# Reading an antibody interface with a PilZ domain protein

A helix-borne aspartate, the last of three in a row, marks the site considered here on a PilZ domain-containing protein from Alcanivorax. The binder is an antibody Fv. All structures and binding effects described are computed, not measured.

Target sequence: MERRRFRRPRLRLNVKASIGSQPIGHVLNLTDEGVCLTGRGVPPSQVQPLRLDLPIPLYGQREVAVMATPCWHDYLPNGHWRGGFHLQVDDDAVSLLTTLAGRYGDV

Starting design: VH: QVQLVQSGAEVKKPGASVKVSCKAFGYTFTSYIIHWVRQAPGQGLEWVGWIPPYNGNTNYAQKFQGRVTMTRDTSISTAYMELSRLRSDDTAVYYCARKASDIMGLDIWGQGTMVTVSS VL: DIQMTQSPSSVSASVGDRVTIACRASESYGELLNWYQQRPGKAPQLLIYAASYLHSGVPSRFSGSGSGTDFTLTINSLQPEDFATYYCQQTNSSPRTFGGGTKLEIK

Folding the sequences together gives this model.
């Protein structure tokens, strides 16, 4: 059972996630496979744009938009969920996400 | 009003260089990536490269590696594209364009700069 | 590099017609695709991003769809102002590549 090896290291920076103006949770980790989010209520179930809001600017930006494909989710006690998402980004956003994961991730 | 204003038309001989400017108005220049796209007469669009004004770390299409240089001056909100060793097939309109939020495409375009390369 | 092949290269249609323009990638690259409209003598204008999302101010008669390697732009109830050339562009993989364009002529 290697489920732990496929779990993404926890991101050391608090990055919030939103759909449009609606907050849905925050980033637990980023890896080369995508992103793990946690939140309350109902996890995203559709392929859709996601906005990641940075608590401090990175490369002059406080937000980055990505296309997120839900891959899996688990319901946790107290109404929390965790979910894994595959990300697609424009080629010019790759370095921002790579820096975010490398500089602030547990790798 | 948000806009990009480019320098005027240029006529060059083969082997020369050209430097096109692109000045941004009405928005925070350092928060949006600038792309350069060209269009030969009667032809389609061709991506040349991009530059993030924040850090200046460029990405060029391989076809232009070694001949194109993209720079910016954040104090005057201006991006530049220089193309060297010009050939007749570099004759085109050169556009700068602002990239909207990461996946939203090029939402603001300059008016274009015609560069003509002829002997 | 990812080659984007548009078809048809030109089409003639009447006001009120429905027109579909295709864009095909040479291989799977991701699914981020933009559509641009270019009227004669003008710079291109963004119509659709991320395959199916309309840019602000774009009339609802425009729609985009597709995934994998096959993408389409549809114009319902064609209007005189839709006379233009249309370009797709993939944005996931560097270098970004445009399709060859489709010229739409109004009869």

Binder residues carry H: for the heavy chain or L: for the light chain, and target residues have no prefix. Numbering runs sequentially along each chain. Each variant is made from, and compared with, the incumbent, the best design so far.

## 1. H:K99G

What happens when a CDR-H3 lysine loses its side chain? Predicted affinity decreases sharply. H:K99 lies against D90 and forms salt bridges with D90 and D92, which glycine cannot do. The variant has no reliable pose, but the likely cost is the loss of positive charge beside these acids.

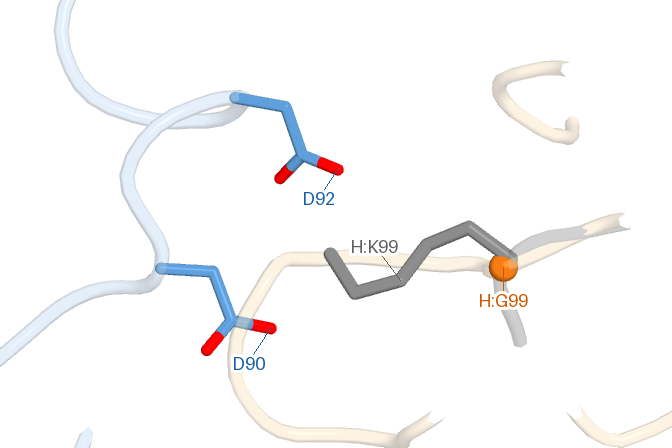
H:K99G near D90 and D92, overlaid on the earlier pose, with the old side chain gray, the new one orange and target residues blue. In every panel, a dashed line is a polar contact in that particular model; only those that persist from model to model count as bonds in the text.

## 2. H:S31N + L:T91R

How does asparagine in CDR-H1 fare alongside arginine in CDR-L3? The pair is predicted to destabilize the complex greatly. H:S31 only grazes G60 and Q61, whereas L:T91 hydrogen-bonds to D90 and, backbone to backbone, to D91. The light-chain substitution has more to disrupt, but the variant cannot be placed confidently and either change could contribute.

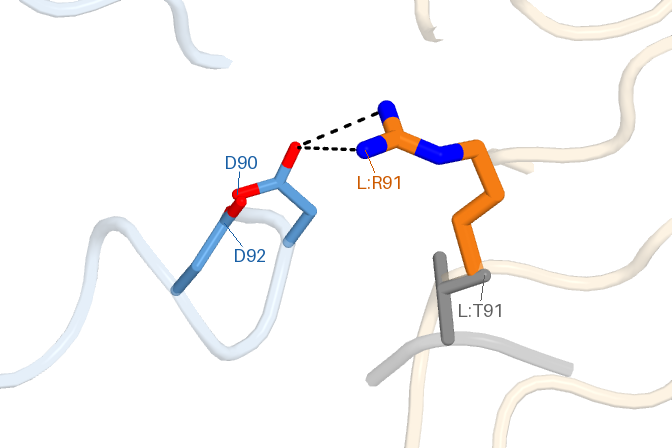
L:T91R with target residues D90 and D92.

## 3. H:I33P + H:K99Q

What if CDR-H1 takes a proline and CDR-H3 a glutamine? Predicted affinity falls steeply, leaving no dependable pose. In the incumbent, H:I33 rests against D92. Proline may distort that support, and neutral glutamine cannot replace the lysine's salt bridges, though their effects are not separated here.

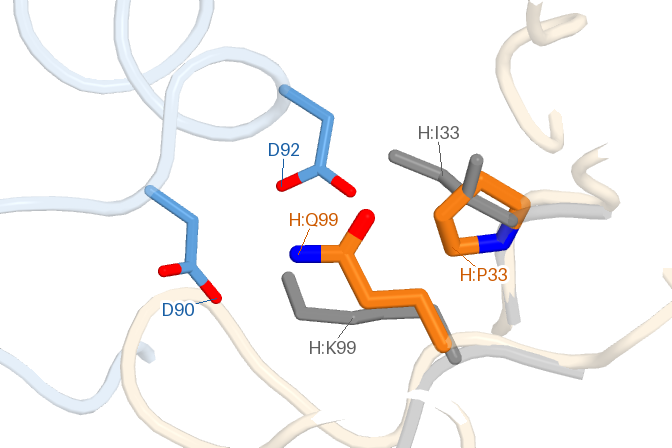
H:I33P + H:K99Q overlaid on the earlier pose, near D90 and D92.

## 4. H:W50R

Does arginine suit the place of a CDR-H2 tryptophan? It is predicted to destabilize the complex. H:W50 hydrogen-bonds to D91 and packs against D92, while the arginine's placement is uncertain. Positive charge near these acids apparently does not make up for a broad, rigid ring that also donates a hydrogen bond.

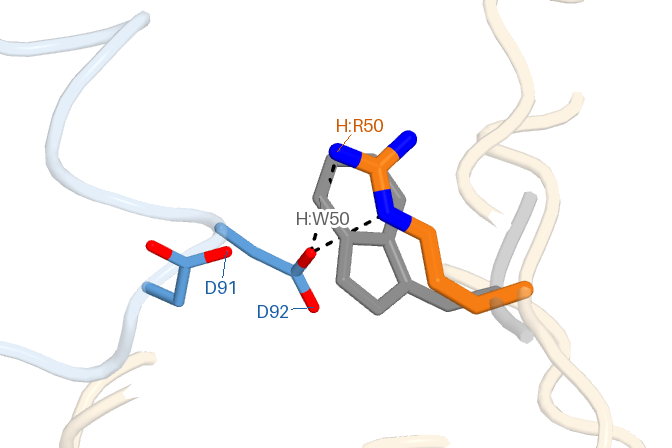
H:W50R beside D91 and D92.

## 5. H:P52R

And arginine in place of a nearby CDR-H2 proline? Predicted affinity increases greatly, and this variant becomes the incumbent. The proline makes no consistent target contact. H:R52 packs against Y59 and hydrogen-bonds to Q61 and the D92 backbone, so its length and multiple donors plausibly let it link a target loop to the helix. Elsewhere, H:D102 gains a backbone hydrogen bond with D90, and L:S94 stops packing against D91.

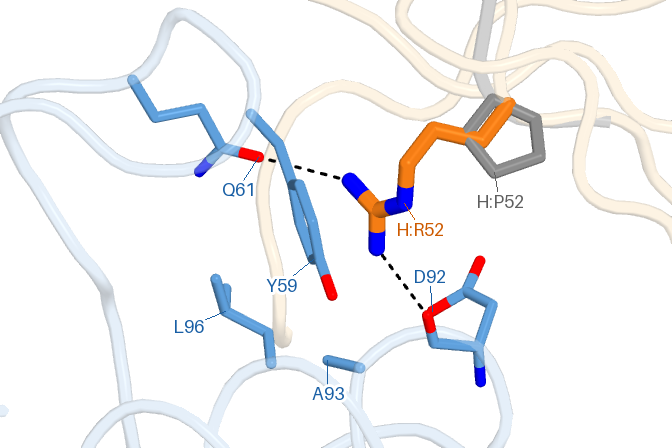
H:P52R among Y59, Q61, D92, A93 and L96.

## 6. L:T91K

What does lysine do in place of the CDR-L3 threonine? Predicted affinity decreases. Lysine forms a salt bridge with D90, but the threonine's hydrogen bonds to D90 and the D91 backbone disappear, as does the packing of L:L32 against D90. A compact polar fit seems worth more here than added charge.

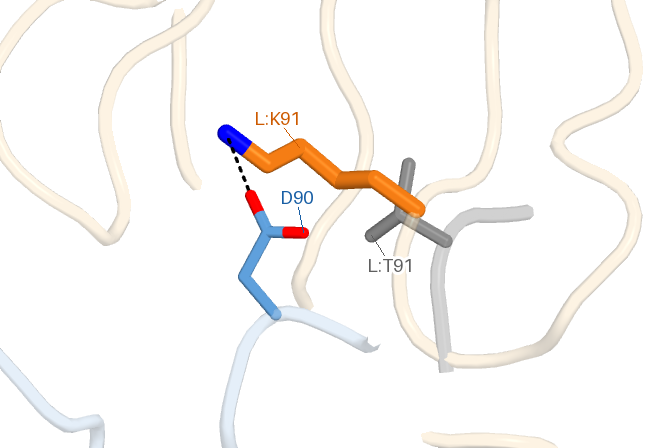
L:T91K next to D90.

## 7. H:K99Y + L:S94N

How do tyrosine in CDR-H3 and asparagine in CDR-L3 work together? They are predicted to destabilize the complex severely. H:Y99 touches and hydrogen-bonds to D90 but cannot keep the salt bridges to D90 and D92, and H:H35 and H:R52 lose their hydrogen bonds to D92. New bonds, including one from the L:N94 backbone to D91, do not compensate. As before, losing the lysine is a likely cause, although the asparagine is not tested alone.

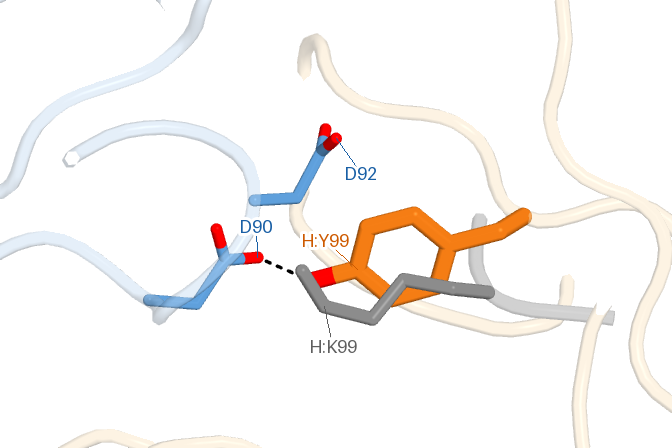
H:K99Y with D90 and D92.

## 8. H:R52N

Can asparagine stand in for the CDR-H2 arginine? Predicted affinity drops. The shorter side chain only brushes Y59 and gives up the hydrogen bonds to Q61 and the D92 backbone, suggesting that this position needs reach as well as polarity.

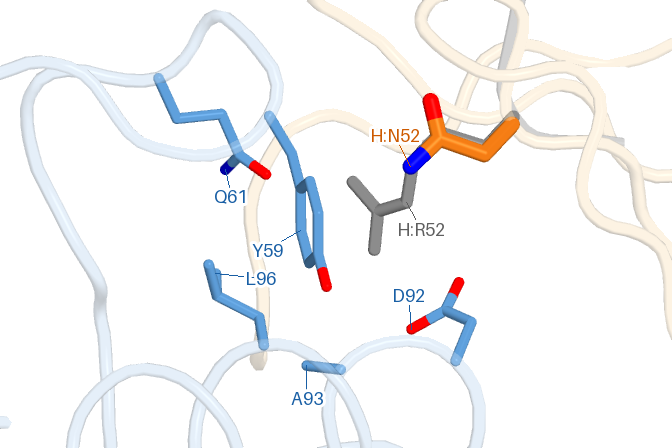
H:R52N with Y59, Q61, D92, A93 and L96.

## 9. H:Y54R + L:Y53Q

What follows from replacing a tyrosine in both CDR-H2 and CDR-L2? A large decrease in predicted affinity. H:R54 keeps contact with Y59 but not G60. L:Q53 still meets P49 but loses the packing against M67 and the hydrogen bond to the V47 backbone. H:R52 also lets go of Q61. The rings probably cover these surfaces better than flexible polar chains, though each substitution's share is unknown.

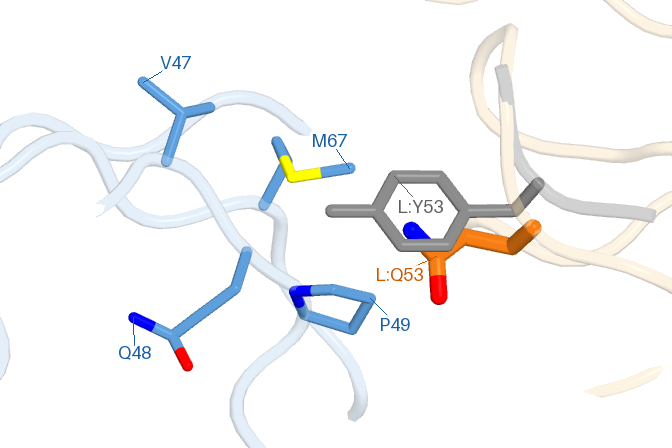
L:Y53Q near V47, Q48, P49 and M67.

## 10. L:Y29I

What about exchanging a CDR-L1 tyrosine for isoleucine? This is predicted to stabilize the complex, and it is carried forward. The tyrosine has no persistent target contact and the isoleucine scarcely reaches Q88, so direct contacts do not explain the gain.

The effect may be indirect, since CDR-H3 contacts shift. H:S101 gains hydrogen bonds to E63 and the A65 backbone, while H:D102 leaves A65, D90 and A93 to lie against R51.

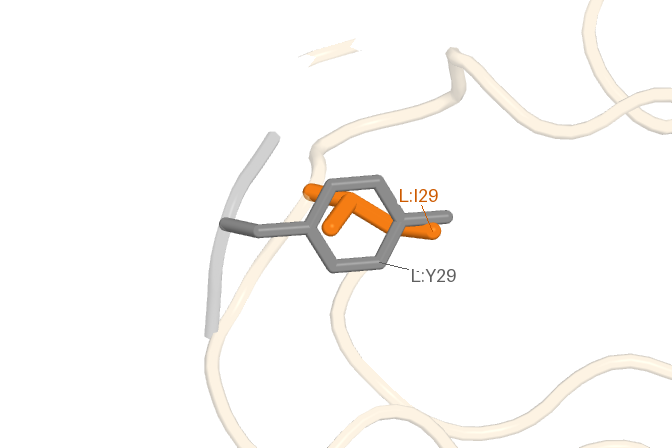
L:Y29I, with the old binder overlaid on the new pose and no target residue close enough to draw.

## 11. H:R52Y

How does tyrosine compare with the CDR-H2 arginine? Predicted affinity decreases sharply. Tyrosine retains the Y59 packing and a hydrogen bond to Q61, and even adds one to the Y59 backbone. However, the bond to the D92 backbone goes, along with the backbone pairing of H:S101 and A65. Arginine's advantage may therefore lie in reaching the helix and bringing positive charge near its acids.

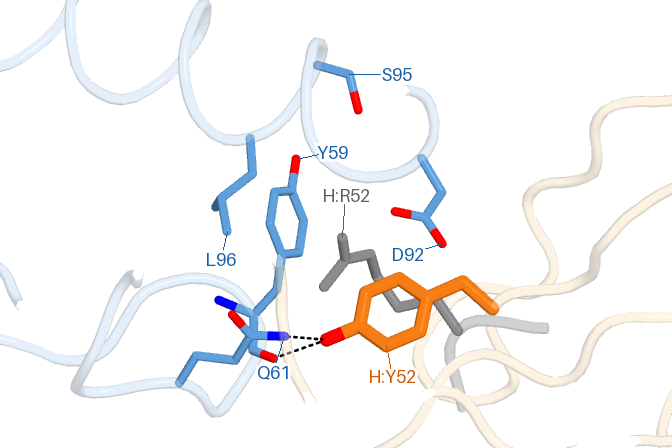
H:R52Y among Y59, Q61, D92, S95 and L96.

## 12. H:D102I

Does it matter if a CDR-H3 aspartate becomes isoleucine? Predicted affinity is essentially unchanged, and the incumbent stays. Either side chain packs against R51 and E63. Isoleucine removes a negative charge close to E63, but H:S101 loses its backbone bond with A65, so the effects may cancel.

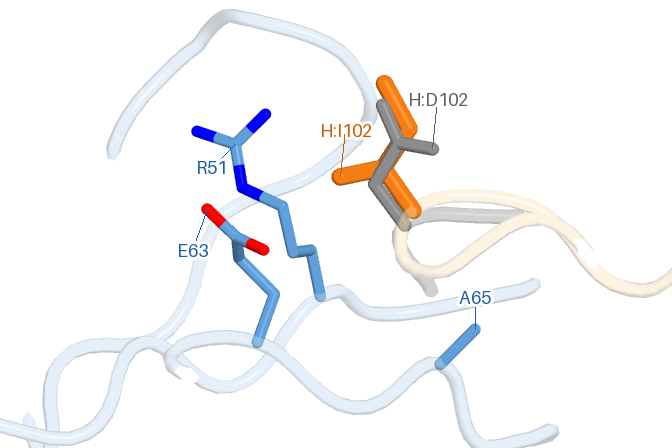
H:D102I beside R51, E63 and A65.

## 13. H:T30W + L:N92G

What comes of tryptophan in CDR-H1 with glycine in CDR-L3? Predicted affinity increases, making this the new incumbent. Before and after, the heavy-chain residue only skims Y59, and the light-chain residue makes only glancing contact near D91. Elsewhere, H:W50 regains the hydrogen bond to D91 seen in the starting design, while D90 loses its packing with L:T91 and its salt bridge with L:R96. These mixed changes offer no clear explanation, and neither substitution can be credited alone.

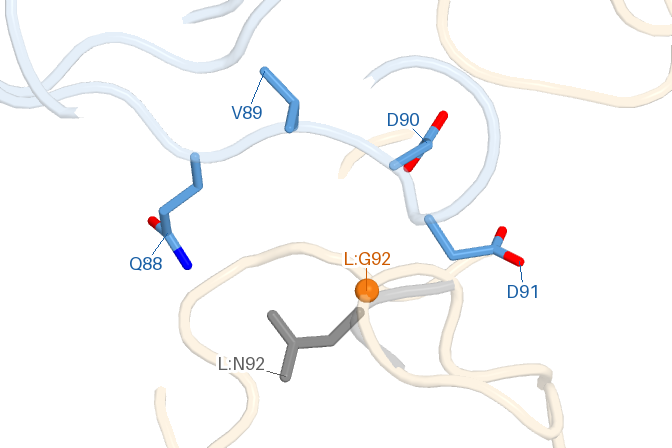
L:N92G with Q88, V89, D90 and D91.

## 14. L:A50F

What if a CDR-L2 alanine grows into phenylalanine? The substitution is predicted to destabilize the complex strongly. Both residues contact M67, but with the ring present, H:M104 loses M67, H:D102 loses R51 and H:S101 loses its backbone bond with A65. The added bulk appears to displace CDR-H3 from the target's strands.

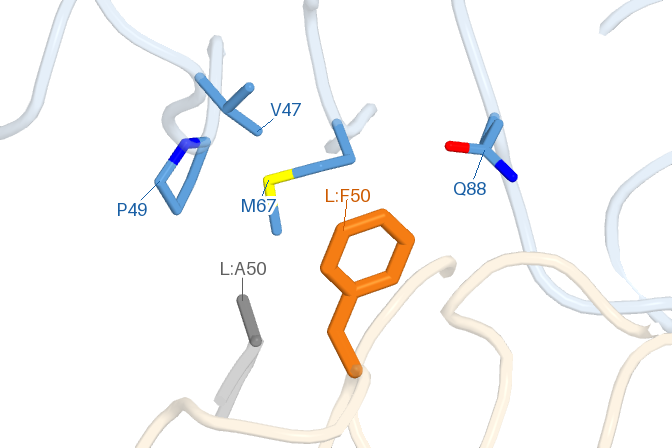
L:A50F near V47, P49, M67 and Q88.

## 15. L:T91R

How does the CDR-L3 arginine from variant 2 behave alone in the present incumbent? Predicted affinity falls steeply. Like lysine, it forms a salt bridge with D90 at the expense of the threonine's hydrogen bonds. H:W50 also loses its bond to D91, and H:M104 and L:A50 part from M67. Long side chains seem to fit poorly here even when their charge complements the target.

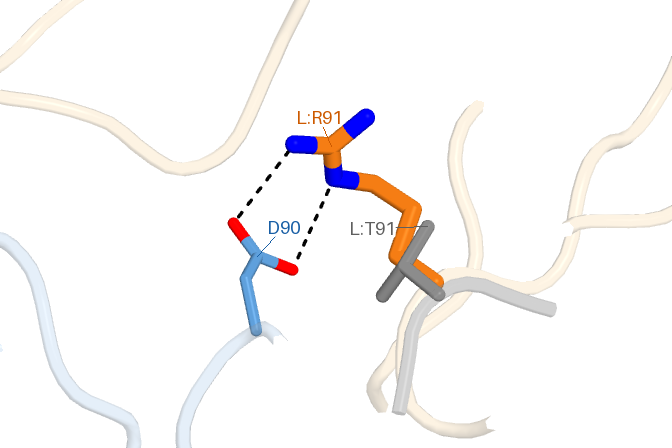
L:T91R next to D90.

## 16. H:H35E + H:R52M

What results from glutamate in CDR-H1 and methionine in CDR-H2? The complex is predicted to be much less stable, and no trustworthy pose emerges. H:H35 hydrogen-bonds to D92, so glutamate would probably set acid against acid. Methionine is long but lacks the arginine's charge and hydrogen-bond donors. Either could account for the decrease.

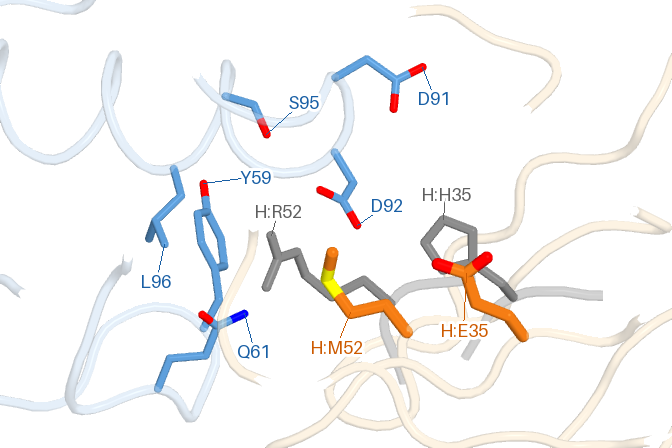
H:H35E + H:R52M with Y59, Q61, D91, D92, S95 and L96.

## 17. H:W50T + H:Y54W

What happens when CDR-H2 gives up one tryptophan and acquires another? Predicted affinity decreases greatly. H:T50 makes no lasting target contact, leaving D91 and D92 without the ring's support. H:W54 meets Y59 but not G60, and H:R52 loses Y59 and Q61. A restored salt bridge from L:R96 to D90 does not offset this. Variant 4 suggests that removing H:W50 contributes, but the other substitution may too.

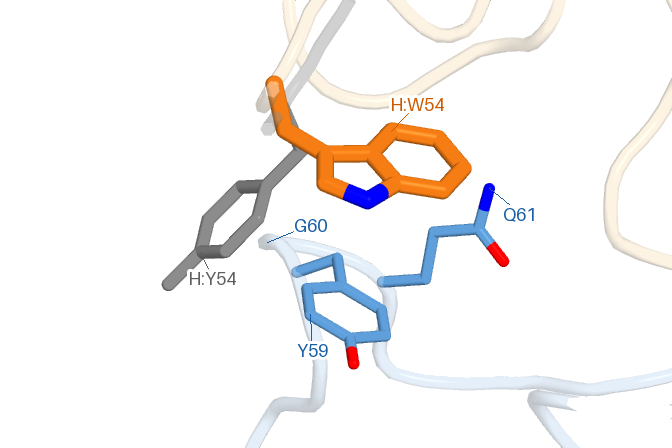
H:Y54W beside Y59, G60 and Q61.

## What this target wants from a binder

The best design overall is variant 13, which carries H:T30W + H:P52R + L:Y29I + L:N92G. Its predicted affinity is far higher than that of the start, and its interface is modelled with confidence.

Final design: VH: QVQLVQSGAEVKKPGASVKVSCKAFGYTFWSYIIHWVRQAPGQGLEWVGWIRPYNGNTNYAQKFQGRVTMTRDTSISTAYMELSRLRSDDTAVYYCARKASDIMGLDIWGQGTMVTVSS VL: DIQMTQSPSSVSASVGDRVTIACRASESIGELLNWYQQRPGKAPQLLIYAASYLHSGVPSRFSGSGSGTDFTLTINSLQPEDFATYYCQQTGSSPRTFGGGTKLEIK

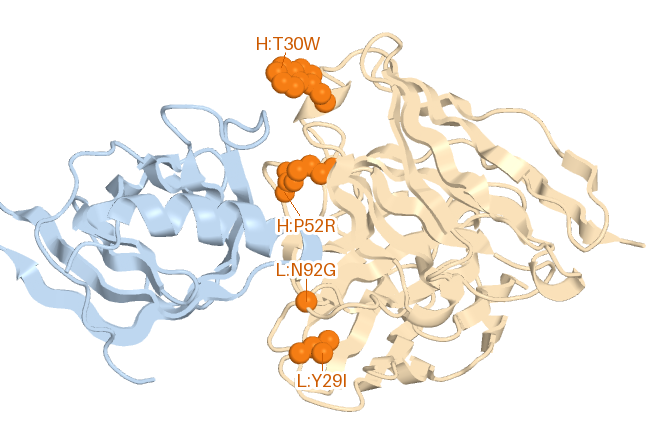
The final complex, with the target pale blue, the binder pale orange and side chains that differ from the start as orange spheres.

The predictions favor well-placed charges and hydrogen-bond donors around D90, D91 and D92. H:K99 and L:R96 supply salt bridges, H:H35 and the compact L:T91 supply hydrogen bonds, and H:W50 adds an aromatic donor that packs against D92, as H:I33 does. H:R52, long and positive, ties the D92 backbone to Y59 and Q61 and outperforms every alternative tried there.

Around this acidic center, the favored design keeps H:Y54 against Y59 and G60 and L:Y53 against V47 to P49, although these tyrosines are tested only in paired substitutions. A small residue at L:A50 appears to leave room for H:M104 on M67, while H:D102 tolerates isoleucine.

The predictions argue against removing H:K99, H:R52 or H:W50, enlarging L:A50, and probably against placing an acid beside D92. They also disfavor lysine or arginine in place of L:T91: even on an acidic surface, positive charge seems to help only where the side chain fits.